Researcher: The target is Spore-associated protein A from Actinomycetes, with this sequence: MRTITKTFFAAGVLACGLASALPAQATTAAVDPAGVCGSGFRVIDSHPFKSGSTALGTIYLSYNSSTGKNCVVTVNKTPYTRWMRATLSVQGGATKTDAGEFKSYAGPVILSATNTCVKWGGAWDESPYVWTSGWSHCG

The starting nanobody, numbered sequentially along its chain, is: QVQLQESGGGLVQAGGSLRLSCKASGIDFDDYYMTWYRQAPGKERELVALISVNGRTDTVDSVKGRFTISRDNVQNTVYLEMNNLKPEDTAVYYCNARHVLTRANYWGQGTQVTVSS

In silico complex, binder last:
């Protein structure tokens, strides 16, 4: 009787070893500044901080038309923890500020401003990357 | 006069728990974000956990899931709940307060945490 030759085990499972060493799954997930503010917010203005062509950070102003709320988020565009600030003021009303050494963003800072102007701004690190708007978005 | 006073440090067995407190006086506590740092012998001081003025927290990966920062703005106190402590957590722990607008910066004197194996 003929002996049946067994097929050799494919040692070609070598590809599986690289999958286990996968670095953090592209942890460059972009911050959604309106999403940070909550449901129903849309970005309505922004102020970028750049060094030459390099993006450093961006201040975003978002608005929820259903609630009349304004929201400020300052997003870090670099991979490094950085001191940042987000500030929102309502004309004739409150001011809110958030700041700290954040990897991703400062904020959200949220105030109701129906039919009222806002002043918004923030910082990425220090001068010259500090900015504040005039009174705007009054409706 | 500004003062930050840490308490709650001590000697604990590995796997144990401690709660650090930092009482602030002489500042408008609501305008300050609070940070815990630690410094092991011969090492640089390192950030452990931060809590913003709006209560958002961040912790370093080495203590994530084990340490929790919180604040009580009525008692002007920040806390660090430390669970499942390891010998590598042995350090002097420092409280830090920093003003969100002026960046005024204050440090406590530190409290020793020693984790025995």
């Amino acid at each position: 009787m003929r002996t049946i030759t067994k097929t050799f085990f494919a040692a070609g499972v070598l590809a599986c070893g690289l999958a286990s060493a996968l670095p953090a799954q592209a942890t460059t997930a972009a911050v959604d500044p309106a999403g940070v503010c909550g449901s129903g917010f849309r970005v309505i203005d922004s102020h970028p901080f750049k060094s030459g062509s390099t993006a450093l950070g961006t201040i975003y102003l978002s608005y929820n038309s259903s609630t009349g709320k304004n929201c400020v988020v300052t997003v870090n565009k670099t991979p490094y923890t950085r001191w940042m600030r987000a500030t929102l003021s309502v004309q004739g009303g409150a001011t809110k500020t958030d700041a700290g050494e954040f990897k991703s963003y400062a904020g959200p800072v949220i105030l109701s401003a129906t039919n009222t102007c806002v002043k918004w701004g923030g910082a990425w690190d220090e001068s010259p990357y500090v900015w504040t708007s005039g009174w705007s978005h009054c409706g | 006069q500004v003062q930050l006073q840490e308490s709650g440090g001590g000697l604990v067995q590995a796997g144990g728990s401690l709660r650090l407190s930092c009482k602030a006086s002489g500042i408008d506590f609501d305008d300050y974000y609070m940070t815990w740092y630690r410094q092991a012998p011969g090492k640089e001081r390192e950030l452990v956990a931060l809590i913003s003025v709006n209560g958002r927290t961040d912790t370093v990966d080495s203590v994530k899931g084990r340490f929790t920062i919180s604040r009580d703005n009525v008692q002007n106190t920040v806390y660090l709940e430390m669970n499942n402590l390891k010998p590598e957590d042995t350090a002097v722990y420092y409280c830090n307060a920093r003003h969100v607008l002026t960046r005024a910066n204050y440090w406590g004197q530190g409290t020793q945490v020693t984790v025995s194996s």

Modeller: Every structure and binding outcome here is computed, and none has been measured experimentally.

Researcher: Is Y33R+V100M bad news for binding?

Modeller: Yes, very bad news in the prediction, which finds no reliable pose. The binder's Tyr33 in CDR1 hydrogen-bonds to target Trp83 and lies against Ala99 and Gly100, while its Val100 in CDR3 touches target Thr97 and Ala99. Long, flexible replacements may fit this flat strand surface poorly.

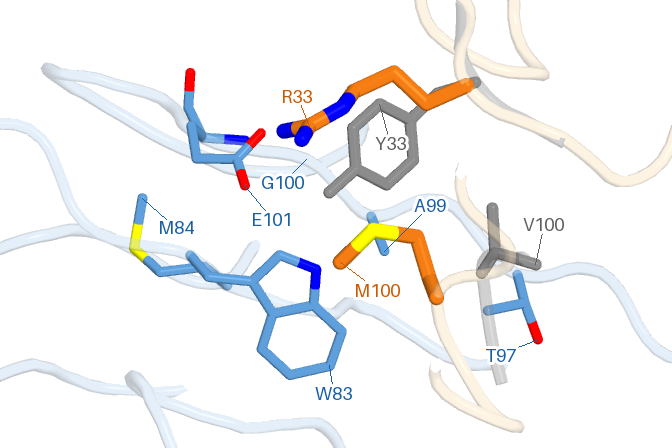
Y33R+V100M overlaid on the earlier pose near target Trp83 and Ala99, with old side chains gray, new ones orange and target residues blue. Here and below, any dashes link polar atoms that lie close in one sampled model; only those that persist from model to model count as bonds in the text.

Researcher: Does N54L+L101Y sacrifice binding strength?

Modeller: No, predicted strength improves, making this the incumbent, the best design so far. In CDR2, Leu54 trades asparagine's hydrogen bond to the target's Pro108 backbone for packing against Asp98 and Gly107. In CDR3, Tyr101 keeps leucine's contact with target Thr97. Either larger contact surface could help.

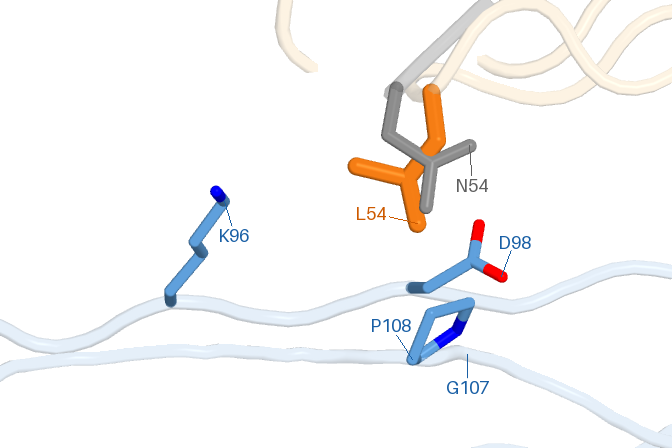
N54L beside target Asp98, Gly107 and Pro108.

Researcher: Does V100E+R103L make a better or a worse binder?

Modeller: A far worse one is predicted, with no dependable pose. CDR3's Arg103 rests on target Trp83 and hydrogen-bonds to the Asp125 backbone, which a leucine side chain cannot do. Glutamate at binder position 100 also brings negative charge toward an already acidic surface.

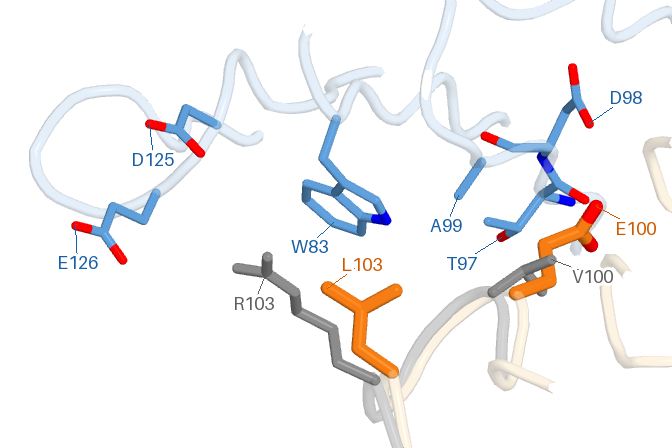
V100E+R103L overlaid on the earlier pose near target Trp83, Ala99 and Asp125.

Researcher: Is L50R+V53T bad news?

Modeller: No, it is predicted to be good news, and both CDR2 mutations are kept. Where leucine only packed, Arg50 forms a salt bridge with target Glu101, although the binder's Arg98 loses its own. Valine barely reached the target strand, but Thr53 hydrogen-bonds to its backbone at Thr97 and Ala99, and pairs main chain to main chain with Ala99. Leu54 settles along target Lys96 to Asp98.

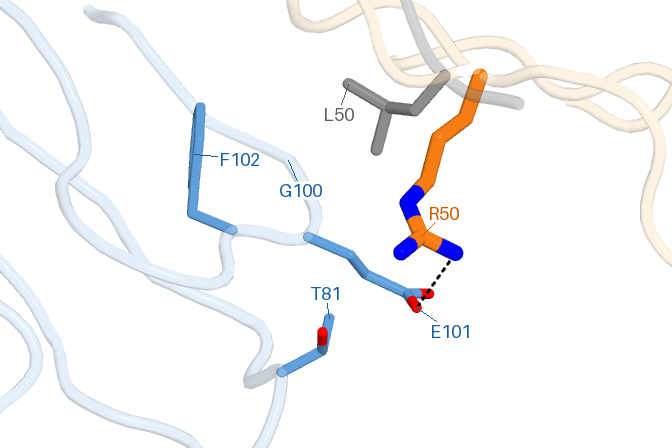
L50R beside target Glu101 and Phe102.

Researcher: Does R56P+Y101E cost strength?

Modeller: Yes, heavily in the model, leaving no credible pose. CDR2's Arg56 lies against target Phe102 and Tyr105 and hydrogen-bonds to the Tyr105 backbone, which proline cannot reproduce. The binder also gives up Tyr101, which now touches target Arg85 and hydrogen-bonds to Thr97.

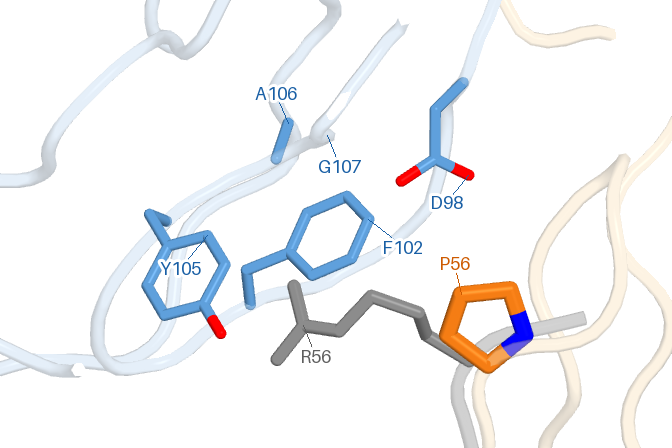
R56P overlaid on the earlier pose near target Phe102 and Tyr105.

Researcher: Is the binder better or worse with R50L+Y101L?

Modeller: Much worse by prediction, and its pose is uncertain. Leucines cannot supply the salt bridge to target Glu101 or the hydrogen bond to Thr97. Both were in the starting design, though, so their effect seems to depend on the surrounding residues.

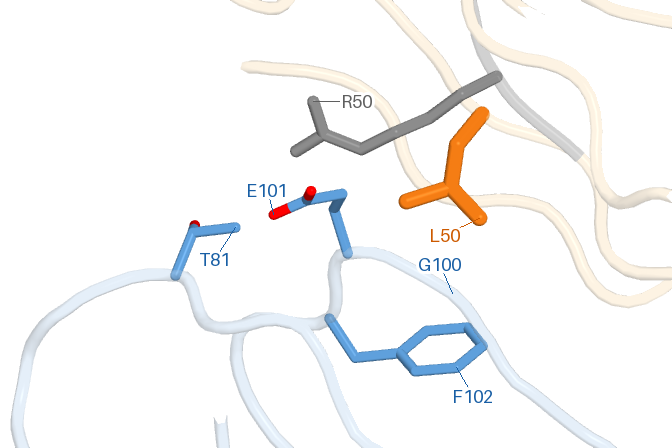
R50L beside target Glu101 and Phe102.

Researcher: Does T53V+L54Y spell trouble?

Modeller: Yes, serious predicted trouble, with no trustworthy pose. Valine has threonine's shape but lacks the hydroxyl that bonds to the target backbone. Tyrosine may also be too bulky for leucine's place along target Lys96 to Asp98.

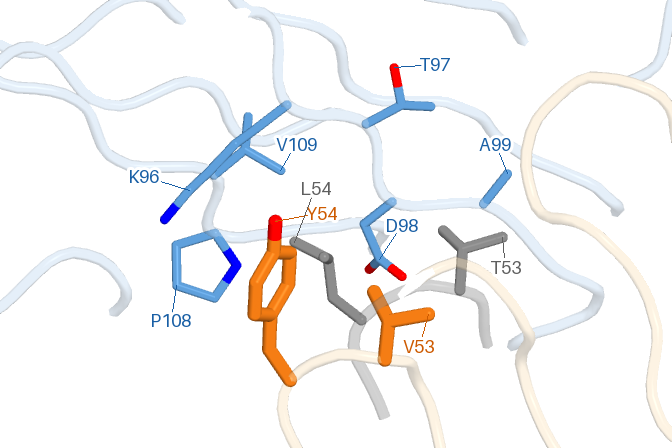
T53V+L54Y beside target Lys96, Thr97, Asp98 and Ala99.

Researcher: Does Y33L+R103Y give up strength?

Modeller: Yes, predicted strength falls. Tyr33 spans target Trp83 and Ala99 to Glu101, hydrogen-bonding to Glu101, whereas leucine reaches only Gly100. Tyr103 still touches target Trp83 but loses arginine's bond to the Asp125 backbone. The binder's Arg98 regains its salt bridge, apparently without compensating.

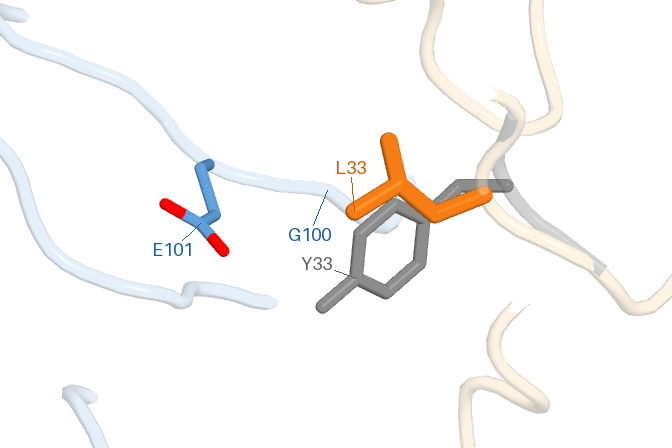
Y33L beside target Gly100 and Glu101, with the old binder overlaid on the new pose.

Researcher: Better or worse with V100S+T102S?

Modeller: Better, as modelled, so this becomes the incumbent. In CDR3, Ser100 keeps valine's main-chain bond to target Arg85 but leaves Ala99, and Ser102 grazes Trp83 where threonine had no steady contact. The gain may be indirect: the binder's Thr53 now packs against Ala99, and its Arg98 forms a salt bridge with target Glu101.

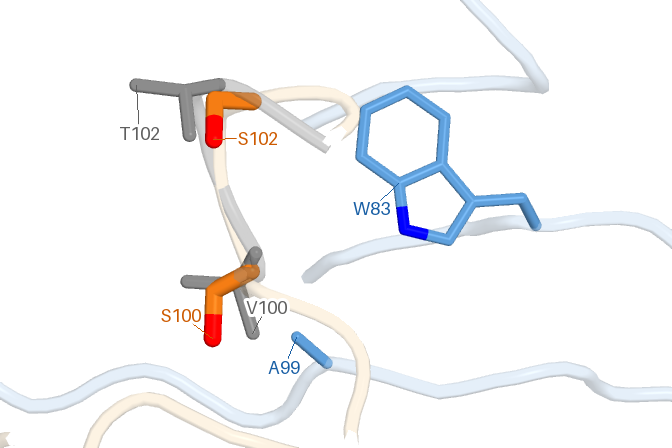
V100S+T102S beside target Trp83 and Ala99.

Researcher: Is R50W+Y101G bad news?

Modeller: Yes, a large loss is predicted. Trp50 still touches target Glu101 and bonds to its backbone, but has no positive charge. Glycine removes the ring that lay against target Arg85 and Thr97, along with the hydrogen bond to Thr97. The binder's Tyr33 also loses its bond to Glu101.

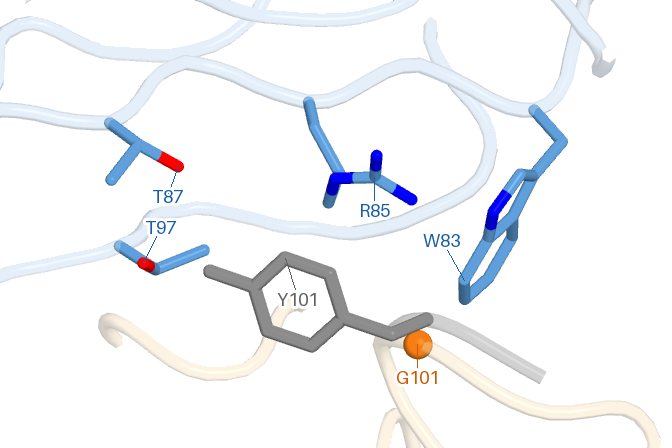
Y101G beside target Arg85 and Thr97.

Researcher: Does T53P+S102N sacrifice strength?

Modeller: Yes, a great deal in the prediction, with no convincing pose. Proline has neither a hydroxyl nor a backbone NH, so it probably disrupts the pairing with target Thr97 and Ala99. Ser102 only brushes target Trp83, so the contacts say little about asparagine.

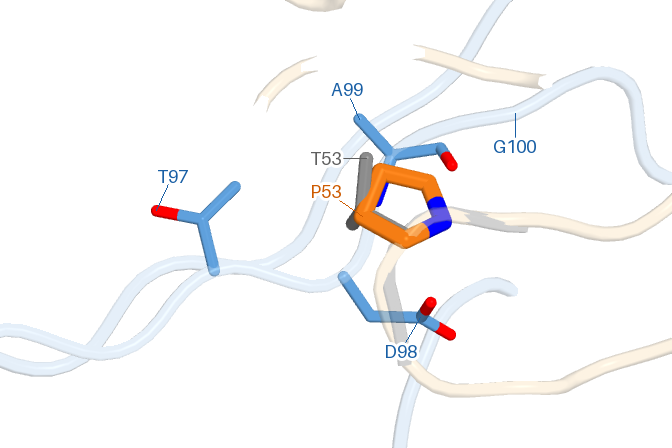
T53P overlaid on the earlier pose near target Thr97 and Ala99.

Researcher: Does Y33I+T53P leave a better or a worse binder?

Modeller: A far worse one, computationally. Pro53 merely rests against target Asp98, without threonine's hydrogen bonds. Ile33 keeps contact with target Trp83 and Ala99 but loses Gly100 and Glu101. Both proline variants fare badly, which suggests position 53 matters, though neither isolates it.

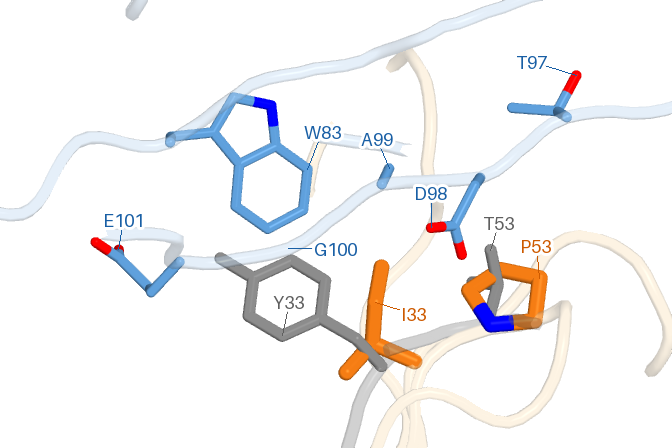
Y33I+T53P beside target Trp83 and Thr97 to Glu101.

Researcher: Is R50K+H99I bad news?

Modeller: No, the prediction is good news, and both mutations carry forward. Lys50 keeps arginine's contact with target Glu101 and adds a bond to its backbone. In CDR3, histidine only grazed target Trp83, while Ile99 bonds to it through the main chain. The loop appears to resettle: Ser100 leaves target Arg85 for Trp83 and Glu126, and Tyr101 lies among target Arg82, Trp83, Glu101 and Asp125.

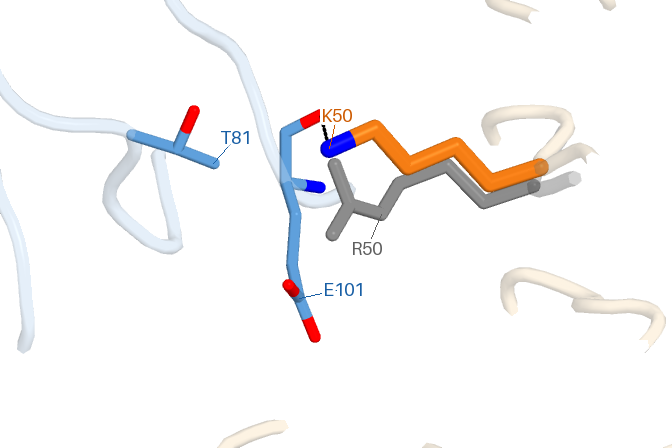
R50K beside target Thr81 and Glu101.

Researcher: Does T53S+S100T cost strength?

Modeller: Yes, the predicted cost is large for such small changes. Ser53 keeps the hydrogen bonds but loses packing on target Ala99. Thr100 touches Ala99 instead of target Trp83 and Glu126, and Ile99 loses its bond to Trp83. Moving a methyl group from one position to the other may unseat CDR3.

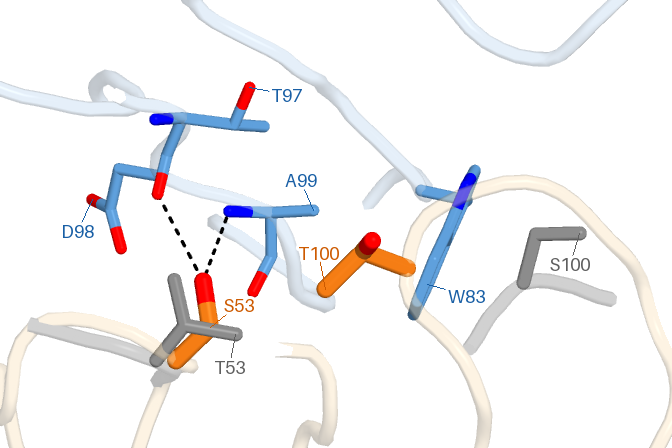
T53S+S100T beside target Trp83 and Ala99, with the old binder overlaid on the new pose.

Researcher: Better or worse with L54N+Y101V?

Modeller: Worse, the model says. Asn54 holds target Asp98 but loses leucine's contact with Lys96 and Thr97. Val101 only skims the site that tyrosine filled, without its bond to the target's Trp83 backbone. Both changes shrink the packed surface.

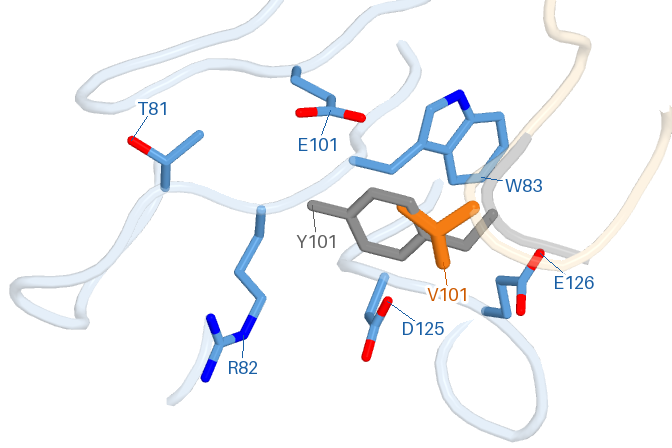
Y101V beside target Arg82, Trp83, Glu101 and Asp125.

Researcher: Does K50D+S52R spell trouble?

Modeller: Yes, predicted binding drops steeply, and no pose is reliable. Aspartate would face target Glu101 with a like charge. CDR2's small Ser52 hydrogen-bonds to target Asp98 and sits against Phe102, where arginine probably lacks room.

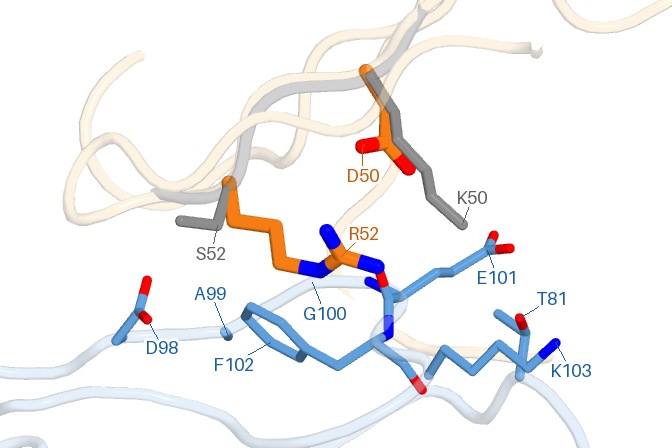
K50D+S52R overlaid on the earlier pose near target Asp98, Glu101 and Phe102.

Researcher: Does S52T+Y101R sacrifice strength?

Modeller: Yes, sharply in the model. Thr52 retains serine's contacts. Arg101 gains a salt bridge to target Asp125 and a main-chain bond to Glu126, but loses the ring's broad packing, and Lys50 and Leu54 lose contacts too. Complementary charge may not replace aromatic fit, though threonine could share the blame.

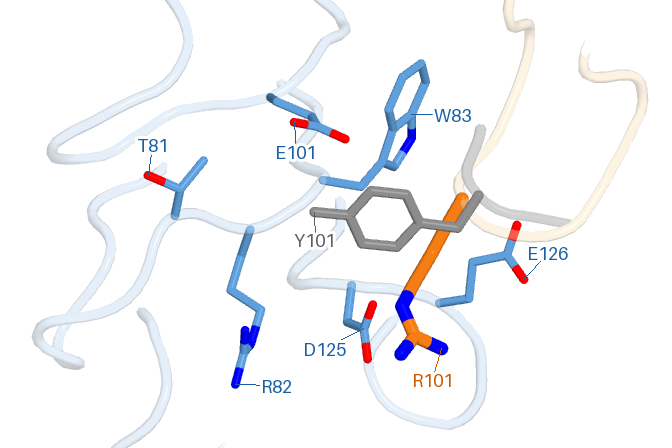
Y101R beside target Trp83, Asp125 and Glu126.

Researcher: Is the binder better or worse with L54Q+S102Q?

Modeller: It is predicted to be worse. Gln54 adds a bond to the target's Thr97 backbone but loses contact with Lys96. Ser102 now hydrogen-bonds to target Glu126, which glutamine only rests against. A new salt bridge from Lys50 to target Glu101 apparently does not offset these losses.

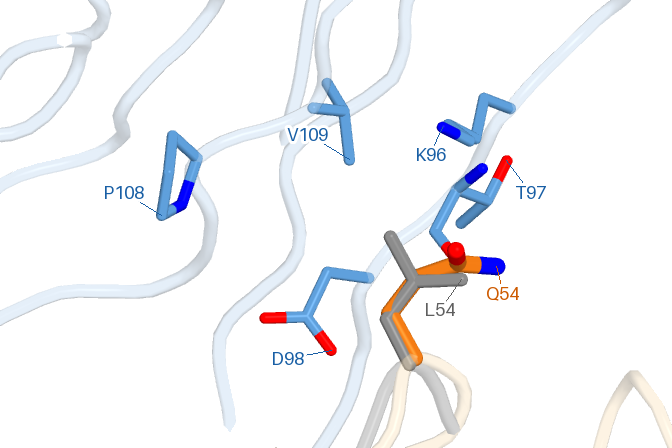
L54Q beside target Lys96, Thr97 and Asp98.

Researcher: Which design comes out best?

Modeller: The incumbent from the R50K+H99I round. It carries L50K+V53T+N54L+H99I+V100S+L101Y+T102S relative to the start, and is predicted to bind far better, with a confidently modelled interface: QVQLQESGGGLVQAGGSLRLSCKASGIDFDDYYMTWYRQAPGKERELVAKISTLGRTDTVDSVKGRFTISRDNVQNTVYLEMNNLKPEDTAVYYCNARISYSRANYWGQGTQVTVSS

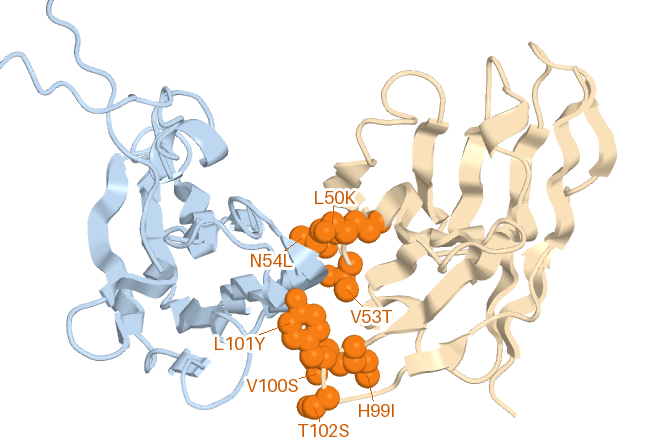
The final complex, with the target pale blue, the binder pale orange and changed side chains as orange spheres.

Researcher: What does this target want from a binder?

Modeller: Mutations came in pairs, so individual roles are inferred. In CDR2, the predictions favor threonine at 53 bonding to the target backbone at Thr97 and Ala99, with leucine at 54 along Lys96 to Asp98. They favor lysine or arginine at 50 facing target Glu101, small Ser52 by target Asp98, and Arg56 against target Phe102 and Tyr105.

They also favor tyrosines at binder positions 33 and 101, both reaching target Trp83 and Glu101. Around the CDR3 tyrosine, they favor Ile99 bonding to Trp83 through its main chain, and serines at 100 and 102 bonding to target Glu126.

They argue against proline in CDR2, added acidic residues, bulky replacements at 52 or 54, and giving up either tyrosine, even for a new salt bridge.